The target is pyroglutamyl-peptidase I from Sordariomycetes.

Target sequence: MGSRSPLQRHEPSSDDEFNVLVTGFGSAQPFKDTYPKNPSWEIAASLPEYLPLANPHNPDQRSRPKLPPVRIYVHPAPIRVSYRTVRAIVPKLWAGTATREDSDSDRDVPLDSPVHRTPNREANGPTPATRIDIVVHIGMAGPRHTYQVEMLGHRDGYAMSDVDGKMLGDDSPNPETGRRPCDEDDWAWKGTPNHLVTDVDIKDVHRRWMELLPGSVPLILSTDPGRYLCDFIYFSSLAYLYRREERRRVVFLHVPCDPDEKMLQKGRQVALGLIQALVESHAVKKKLEEVEP

Starting minibinder sequence: MDDEELKERIKDQDEIDALMNEIRKRVGKKFEPSPQGVAEYLAKIEGKKPPFPYDFNLSELSKEELEELKAFLRKLLAAQ

In silico complex, binder last:
Amino acid sequence: MGSRSPLQRHEPSSDDEFNVLVTGFGSAQPFKDTYPKNPSWEIAASLPEYLPLANPHNPDQRSRPKLPPVRIYVHPAPIRVSYRTVRAIVPKLWAGTATREDSDSDRDVPLDSPVHRTPNREANGPTPATRIDIVVHIGMAGPRHTYQVEMLGHRDGYAMSDVDGKMLGDDSPNPETGRRPCDEDDWAWKGTPNHLVTDVDIKDVHRRWMELLPGSVPLILSTDPGRYLCDFIYFSSLAYLYRREERRRVVFLHVPCDPDEKMLQKGRQVALGLIQALVESHAVKKKLEEVEP
Amino acid sequence: MDDEELKERIKDQDEIDALMNEIRKRVGKKFEPSPQGVAEYLAKIEGKKPPFPYDFNLSELSKEELEELKAFLRKLLAAQ
């Protein structure tokens, strides 16, 4: 077999690639733990390292914007459905320092589960040197039948306990001081408004997403993320970026709760279509900005 | 959906959330403050299906349906 010359082989650098970081949730809502598999994790874990060049549902791929290589990082463990875990992991996700252990998923996951079968867990995540161009948080939407991309996340209204039976507690006075965590200067969300909207052009993304997938797939643009852990991680990322005065380059994808293998394969295609829509929208907007200035 | 429509929907949905949280304060853990929780609670206390699908996203409701839901939640709250 004739070997290729080193000059004919090009490995894209991180600067030449569009980098997506994806997360999924672990098992169990406290009141509705009828889904031992969480589809969001199963879908996230199934994603390829790179966005495929062709979408089988697009009959004319030549009409789409040209894209850079799109690198898909998946945080290598399902994130525990816990306020404490999410609040702690989100800054690490954006810094490129989050580890499998930060997900705290081992407490809920048997040793023989798929999460324990993931080899080389740290090698699948970004590093501090990785420019994260967008984060896609994936979560399960209770009994809903649609795929939803969320326009916004909420700061307030977290009235349900997490999988550990813990409330968020930000508005619960400290027994010794009488002061609430949300009134302290070091509160993680100090200075944030009561909701944050993504800076992604989500209407353009939704339109592209619908073009990329079969018309029978119910894809909606949502303003109702649910005020539970899905909303919480989304707002946590939005708030992290807001407080750093960075573009809020994050979206949330809700997927149906059905863990059937056909539904998981459909969810994989839906997530890949969303990623392509995100990158297309970014590429077109970046091109316009290069012309204007 | 333009920015003014988005602001109106956020306001309506915040009001619905506030109503559901007030019901939860009176009823406790047996009421989940979500559209599904409303449906499940109503089925439990009345043995009937709710007046709306319990698997909806609030973003799918029309303005008229949001007003009907607010009116329904106000009645439910008053009955608790």
């Amino acid at each position: 077999m004739g070997s290729r010359s080193p000059l004919q082989r090009h490995e894209p650098s991180s600067d030449d690639e569009f980098n997506v970081l994806v997360t999924g949730f672990g098992s169990a809502q406290p009141f509705k733990d009828t889904y031992p598999k969480n589809p969001s994790w199963e879908i996230a874990a199934s994603l390829p390292e790179y966005l495929p060049l062709a979408n089988p549902h697009n009959p004319d791929q030549r009409s789409r914007p040209k894209l850079p290589p799109v690198r898909i990082y998946v945080h290598p463990a399902p994130i525990r459905v816990s306020y404490r875990t999410v609040r702690a992991i989100v800054p690490k996700l954006w810094a490129g320092t989050a580890t499998r252990e930060d997900s705290d998923s081992d407490r809920d996951v048997p040793l023989d589960s798929p999460v324990h079968r993931t080899p080389n867990r740290e090698a699948n995540g970004p590093t501090p040197a990785t420019r994260i161009d967008i984060v896609v948080h994936i979560g399960m939407a209770g009994p809903r039948h649609t795929y939803q991309v969320e326009m916004l996340g909420h700061r307030d209204g977290y009235a349900m306990s997490d999988v550990d039976g813990k409330m968020l507690g930000d508005d619960s006075p400290n027994p010794e001081t009488g002061r609430r965590p949300c009134d302290e200067d070091d509160w993680a969300w100090k200075g944030t408004p009561n909701h944050l909207v993504t800076d992604v052009d989500i209407k353009d993304v939704h339109r592209r997403w619908m073009e990329l997938l079969p018309g029978s797939v119910p894809l909606i643009l949502s303003t109702d993320p649910g005020r539970y852990l899905c909303d919480f991680i989304y707002f946590s990322s939005l708030a992290y970026l807001y407080r750093r005065e960075e573009r809020r380059r994050v979206v949330f994808l809700h997927v149906p709760c059905d863990p059937d293998e056909k539904m998981l394969q459909k969810g994989r295609q839906v997530a890949l279509g969303l990623i392509q829509a995100l990158v297309e929208s970014h590429a077109v907007k970046k091109k316009l900005e290069e012309v204007e200035p | 959906m333009d920015d003014e429509e988005l602001k109106e929907r956020i306001k309506d949905q915040d009001e619905i959330d506030a109503l559901m949280n007030e019901i939860r304060k009176r009823v406790g853990k047996k009421f989940e403050p979500s559209p599904q929780g409303v449906a499940e609670y109503l089925a439990k206390i009345e043995g009937k299906k709710p007046p709306f699908p319990y698997d909806f996203n609030l973003s799918e409701l029309s303005k008229e349906e949001l007003e009907e839901l607010k009116a329904f939640l106000r009645k439910l709250l008053a009955a608790q």

All structures and binding outcomes here are predicted by computation, not measured.

The first mutant carries R24K and N57S, and is predicted to bind more weakly than the starting design, which remains the template. Binder R24, in helix 1, hydrogen bonds to the backbone of target A159, whereas lysine only grazes that residue. In a binder loop, N57 hydrogen bonds to target Q148 and S222 and rests against Q148 and D224; the shorter serine keeps only faint contacts. Both edits remove hydrogen bonding, so either could be responsible.

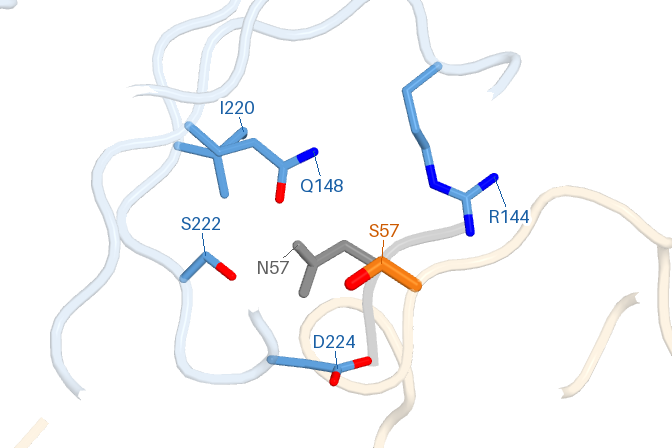
Binder edit N57S, with the old side chain in gray, the new one in orange, and target R144, Q148, I220, S222 and D224 in blue. Each close-up shows one of several predicted models, with close polar atoms joined by dashes; some don't hold up in repeat predictions, and the text doesn't count them.

Pairing N21Y with E40D is an affinity-reducing change in the modelled complex. Binder N21, in helix 1, brushes target G157 and A159, and tyrosine, for all its added surface, only brushes A159. Position 40, in helix 2, has no lasting target contact with either acid. Binder P33 also comes away from target M160, but these small shifts do not clearly explain the decline.

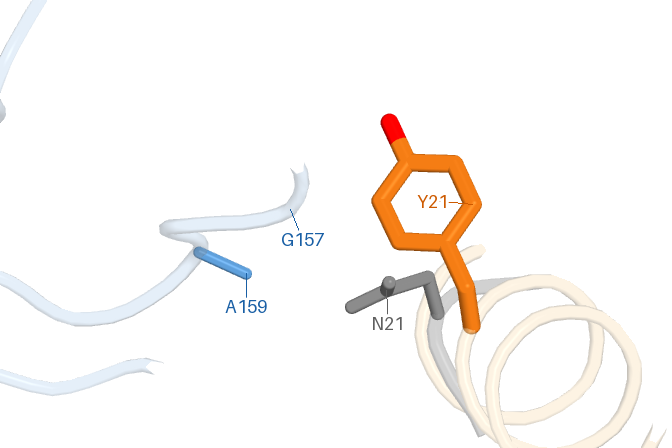
Binder edit N21Y beside target G157 and A159.

After K30D and E60Q, predicted binding improves, and this mutant becomes the template. Binder loop position 30 stays off the interface. At position 60, glutamate hardly reaches target I220, while glutamine settles against it. A neutral amide plausibly suits that hydrophobic neighbor better than a charge does, though the edits are not tested apart. Binder P33 loses target M160 here too, so that loss need not spoil a design.

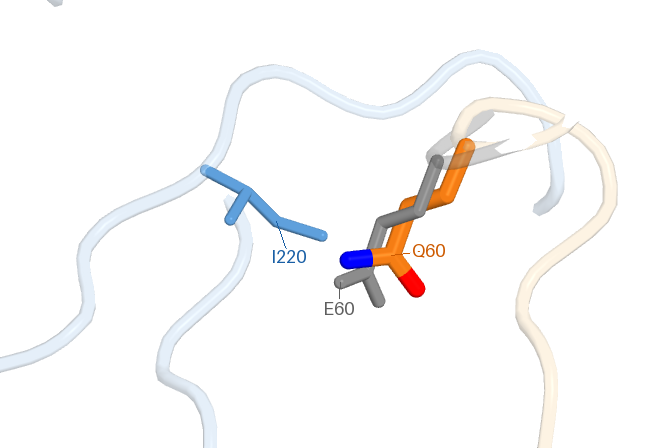
Binder edit E60Q beside target I220.

Together, R24H, L58H and S59R are expected to make a far looser binder than the template. The mutant cannot be placed reliably on the target, so only the old contacts offer clues. Binder L58 lies against target D224 and hydrogen bonds to it through its own backbone. Binder S59 sits on target S222 and hydrogen bonds to T223 and the backbone of T223 and D224. Arginine may be too large for that niche, although the L58 packing and the bond from binder R24 to target A159 are also at risk.

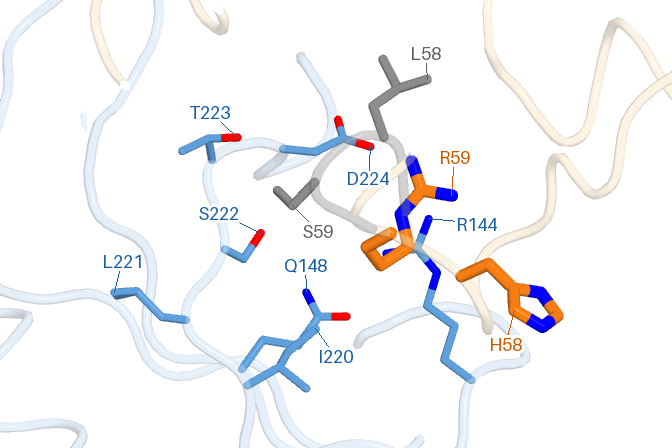
Binder edits L58H and S59R, laid onto the template's pose, with target R144, Q148 and I220 through D224.

The next mutant combines I10M and S59V, and is predicted to bind far more weakly than the template, with no dependable bound structure. Binder I10, in helix 1, normally nestles against target L152 and H195, where methionine would bring a longer, more flexible chain. Valine at binder position 59 is fairly small, but it is branched and lacks a hydroxyl. This suggests that serine's polarity may matter as well as its size, though I10M could share the blame.

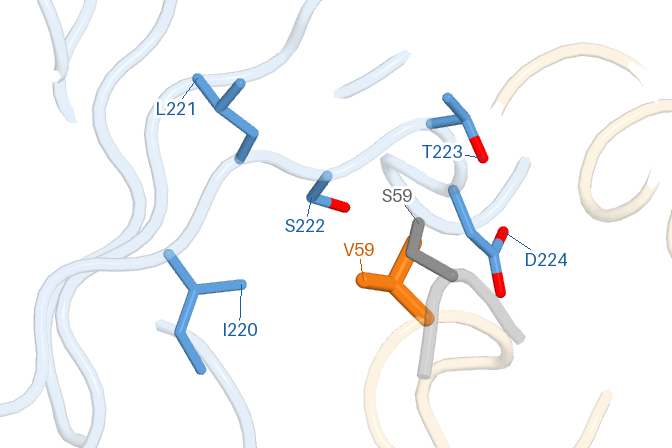
Binder edit S59V with target I220, L221, S222, T223 and D224.

The combination of M1Q, N57E and S59H is computed to be a strongly affinity-reducing change, and the mutant's position on the target is uncertain. Binder M1 bonds to target K203 through its backbone, which glutamine could in principle also do. N57E places a negative charge near target D224 and removes an amide that bonds to target Q148 and S222. S59H puts a ring in the serine's niche. Each replacement of S59 accompanies a large loss, making it the common suspect, though it never changes alone.

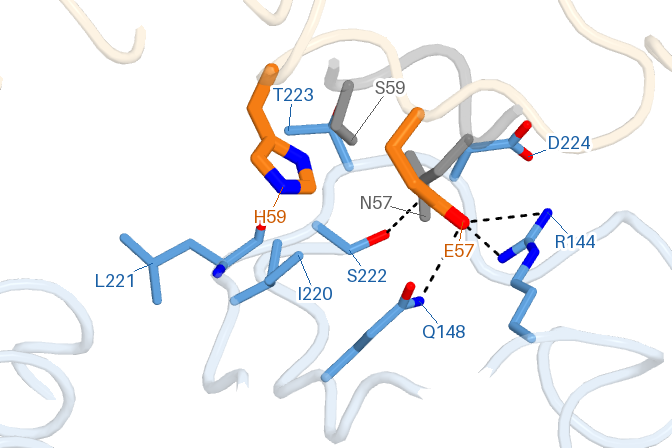
Binder edits N57E and S59H with target R144, Q148 and I220 through D224.

With I10Y and D55K, modelled binding deteriorates. Binder I10 touches both target L152 and H195, but tyrosine keeps only L152, perhaps because its rigid ring fits this patch less well. Binder loop position 55 merely skims target R144 with either residue, although lysine brings like charges near each other. Elsewhere, binder D14 gains a hydrogen bond to target H195 and binder P33 regains target M160, while binder N57 stops resting on target R144. The template is unchanged.

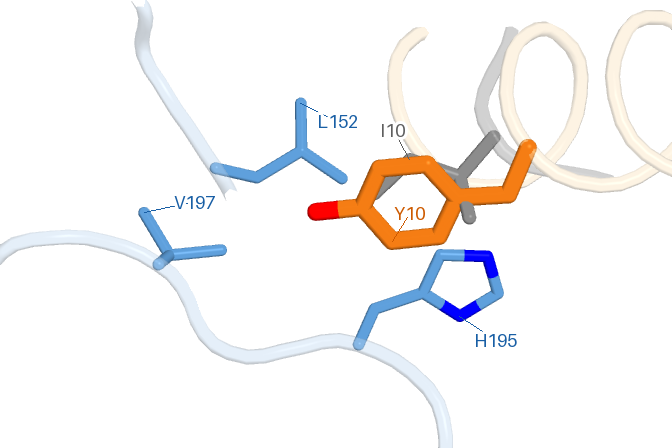
Binder edit I10Y with target L152, H195 and V197.

I10L, D17Y and E40F are predicted to make a tighter binder, and all three enter the template. Binder L10 keeps target L152 and H195, and binder F40 makes no stable target contact. The main difference is at position 17 in helix 1. Aspartate forms a salt bridge with target R227; tyrosine gives that up, but spreads across target D224, G226 and R227 and hydrogen bonds to D224.

A ring can lie flat against glycine and arginine while offering its hydroxyl to a polar partner, so D17Y is a plausible source of the gain, though no mutant isolates it. Nearby, binder N21 now bonds to the backbone of target G157 and leans on A159, binder P33 meets target M160, and binder R24 loses its bond to target A159.

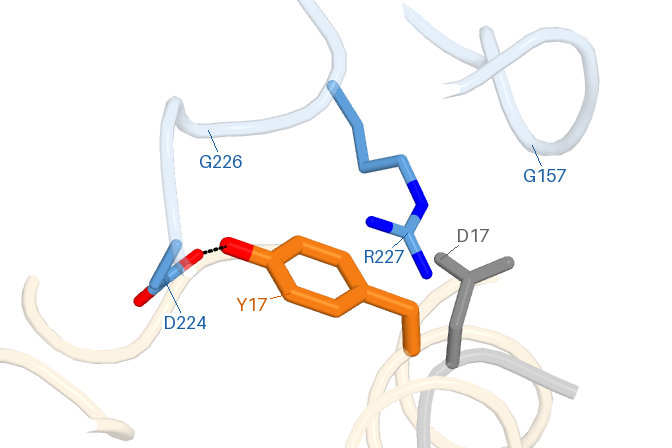
Binder edit D17Y with target G157, D224, G226 and R227.

A mutant bearing I45K and L61F is expected to bind about as strongly as the template, and neither edit is kept. Binder position 45, in helix 2, and loop position 61 have no persistent target contact before or after. Binder R24 recovers its bond to the backbone of target A159 while binder N57 slips off target R144, with no evident net effect.

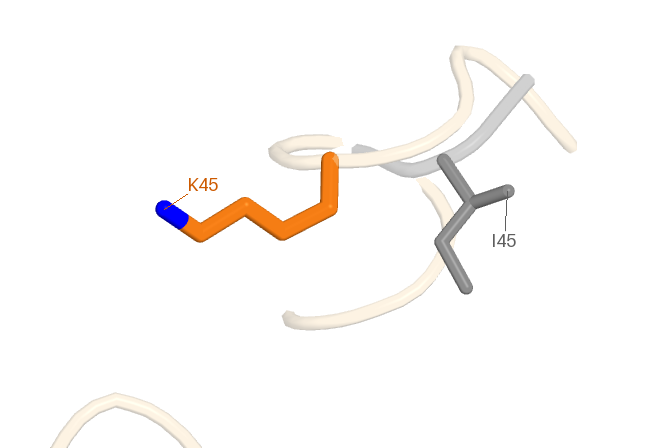
Binder edit I45K, with no target residue close enough to draw.

Combining I45K with E68I is an affinity-neutral change in the prediction, so the template stands. Binder position 68, in helix 3, is off the interface like position 45, and no contacts shift. Exchanging charged and hydrophobic side chains here seems to matter little to the modelled interface.

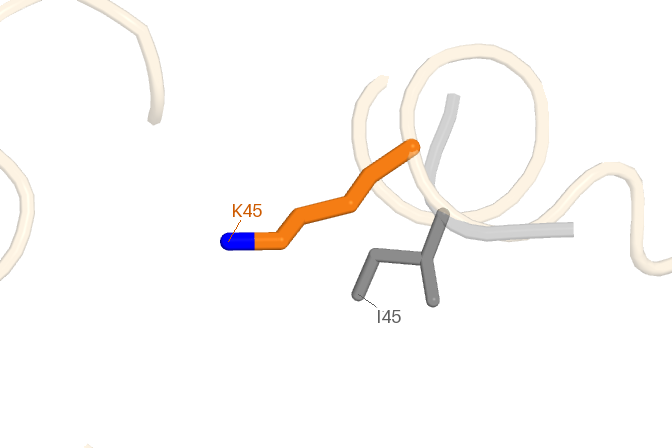
Binder edit I45K, without any target residue in drawing range.

After E32P, E46L and Q80L, computed binding worsens. Binder loop residue E32 lies against target M160, and proline fails to hold that contact. Binder positions 46 and 80 do not engage the target in either form. The losses extend further: binder N21 gives up its bond to target G157, binder Q36 leaves target P143, and binder N57 leaves target R144. Proline restricts the backbone and may alter how the binder seats itself.

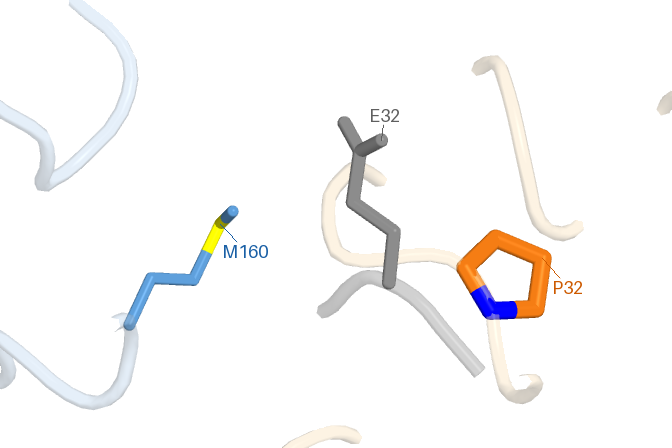
Binder edit E32P beside target M160.

D14F, Y17R and R24K are predicted to make a much looser binder, for which no trustworthy bound arrangement emerges. In the template, binder D14 hydrogen bonds to target N194 and forms a salt bridge with target R227; phenylalanine's side chain can do neither. Y17R removes the ring and sets a positive charge beside that same arginine, so attraction may turn into repulsion. Binder R24 only grazes target A159 and M160 in this template, making R24K a less likely cause.

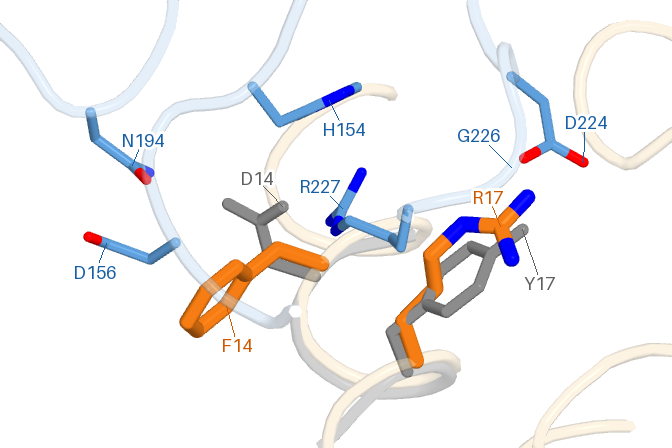
Binder edits Y17R and D14F, laid onto the template's pose, with target H154, D156, N194, D224, G226 and R227.

The mutant with E32P and P35M is modelled as binding more weakly than the template. Binder position 35, in helix 2, has only glancing contact with target D224 as either residue. Proline at binder position 32 again loses target M160, and binder N21 loses both its bond to target G157 and its packing against A159. The recurrence points toward E32P.

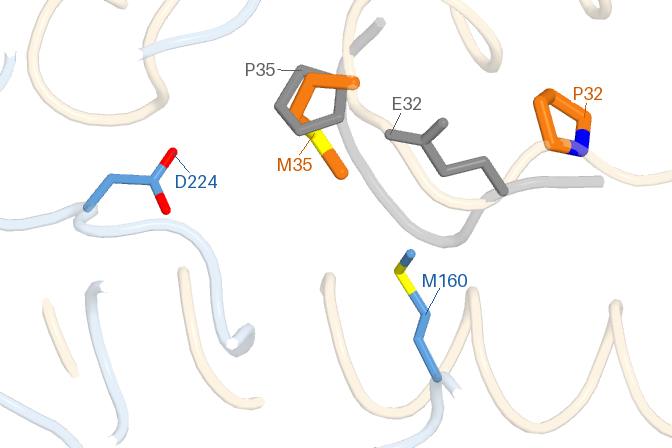
Binder edits E32P and P35M with target M160 and D224.

A39V, E65D and Q80L together amount to a predicted affinity-neutral change, and the edits are not kept. These binder positions lie in helix 2, in helix 3 and at the end of the chain, and none holds a target contact before or after. The backbone bond from binder L58 to target D224 disappears without evident cost.

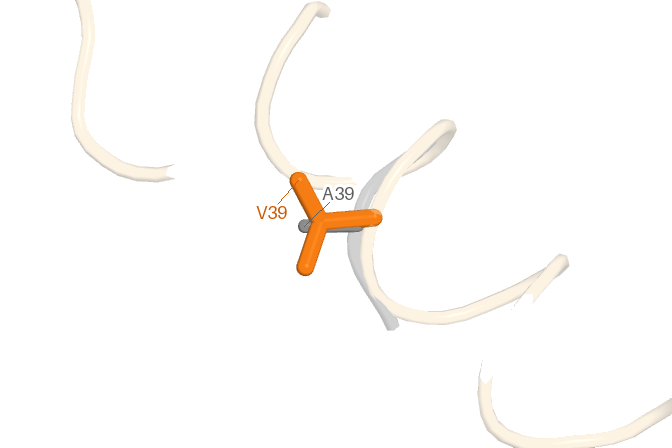
Binder edit A39V, with no target residue near enough to draw.

After E32P and E46L, predicted binding deteriorates, and the template is retained. Binder position 46 remains out of contact, while the interactions of binder residues 32, 21, 36 and 57 with target M160, G157, P143 and R144, respectively, are lost. Those losses therefore do not require Q80L. E32P is the one edit shared by the three declining mutants that lose this hold on M160, and is the likeliest cause, although it is never tested alone.

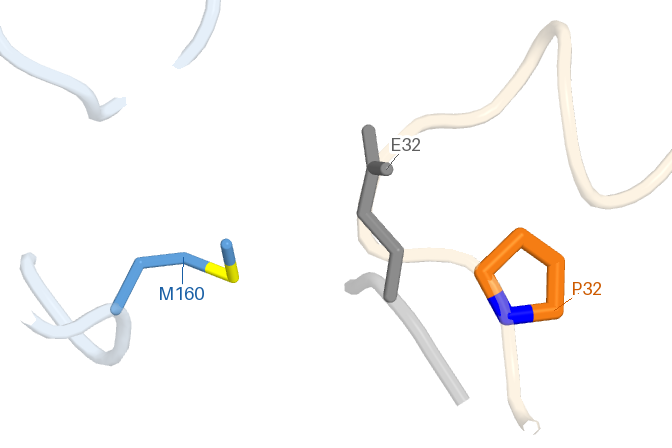
Binder edit E32P with target M160.

The best design carries I10L, D17Y, K30D, E40F and E60Q. It is predicted to bind far better than the start, with a confidently modelled interface.

Final sequence: MDDEELKERLKDQDEIYALMNEIRKRVGKDFEPSPQGVAFYLAKIEGKKPPFPYDFNLSQLSKEELEELKAFLRKLLAAQ

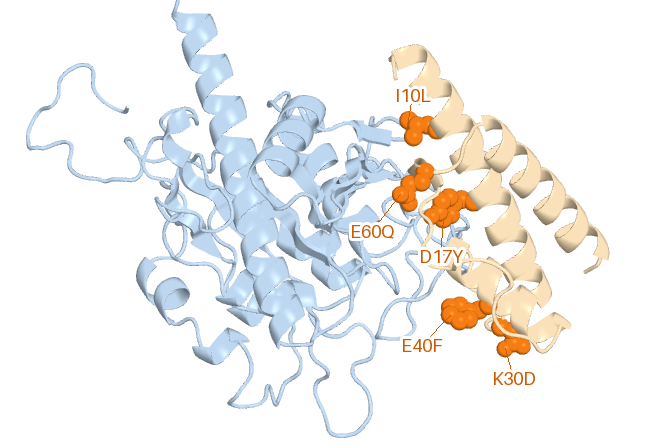
The whole final complex, with the target in pale blue, the binder in pale orange, and side chains that differ from the start as orange spheres.

The predictions favor a binder that grips the target stretch from I220 to R227 with both helix 1 and the loop at positions 57 to 60. On the helix, they favor leucine or isoleucine at 10 against target L152 and H195, aspartate at 14 for target N194 and R227, and tyrosine at 17 across target D224, G226 and R227. Binder Q13 and N21 add hydrogen bonds to target T223 and G157, respectively. In the loop, the predictions favor asparagine at 57 for target Q148 and S222, the small hydroxyl of serine at 59 for target T223 and D224, and neutral glutamine at 60 against target I220.

Because edits come in groups, these preferences are inferences. The predictions argue most strongly against bulky or nonpolar replacements for binder S59, and against removing the acid at 14 while adding a positive charge at 17. They also disfavor proline at 32, tyrosine at 10 or 21, and serine or glutamate at 57. The edits tried at binder positions 39, 45, 61, 65, 68 and 80, away from the interface, appear to make little difference.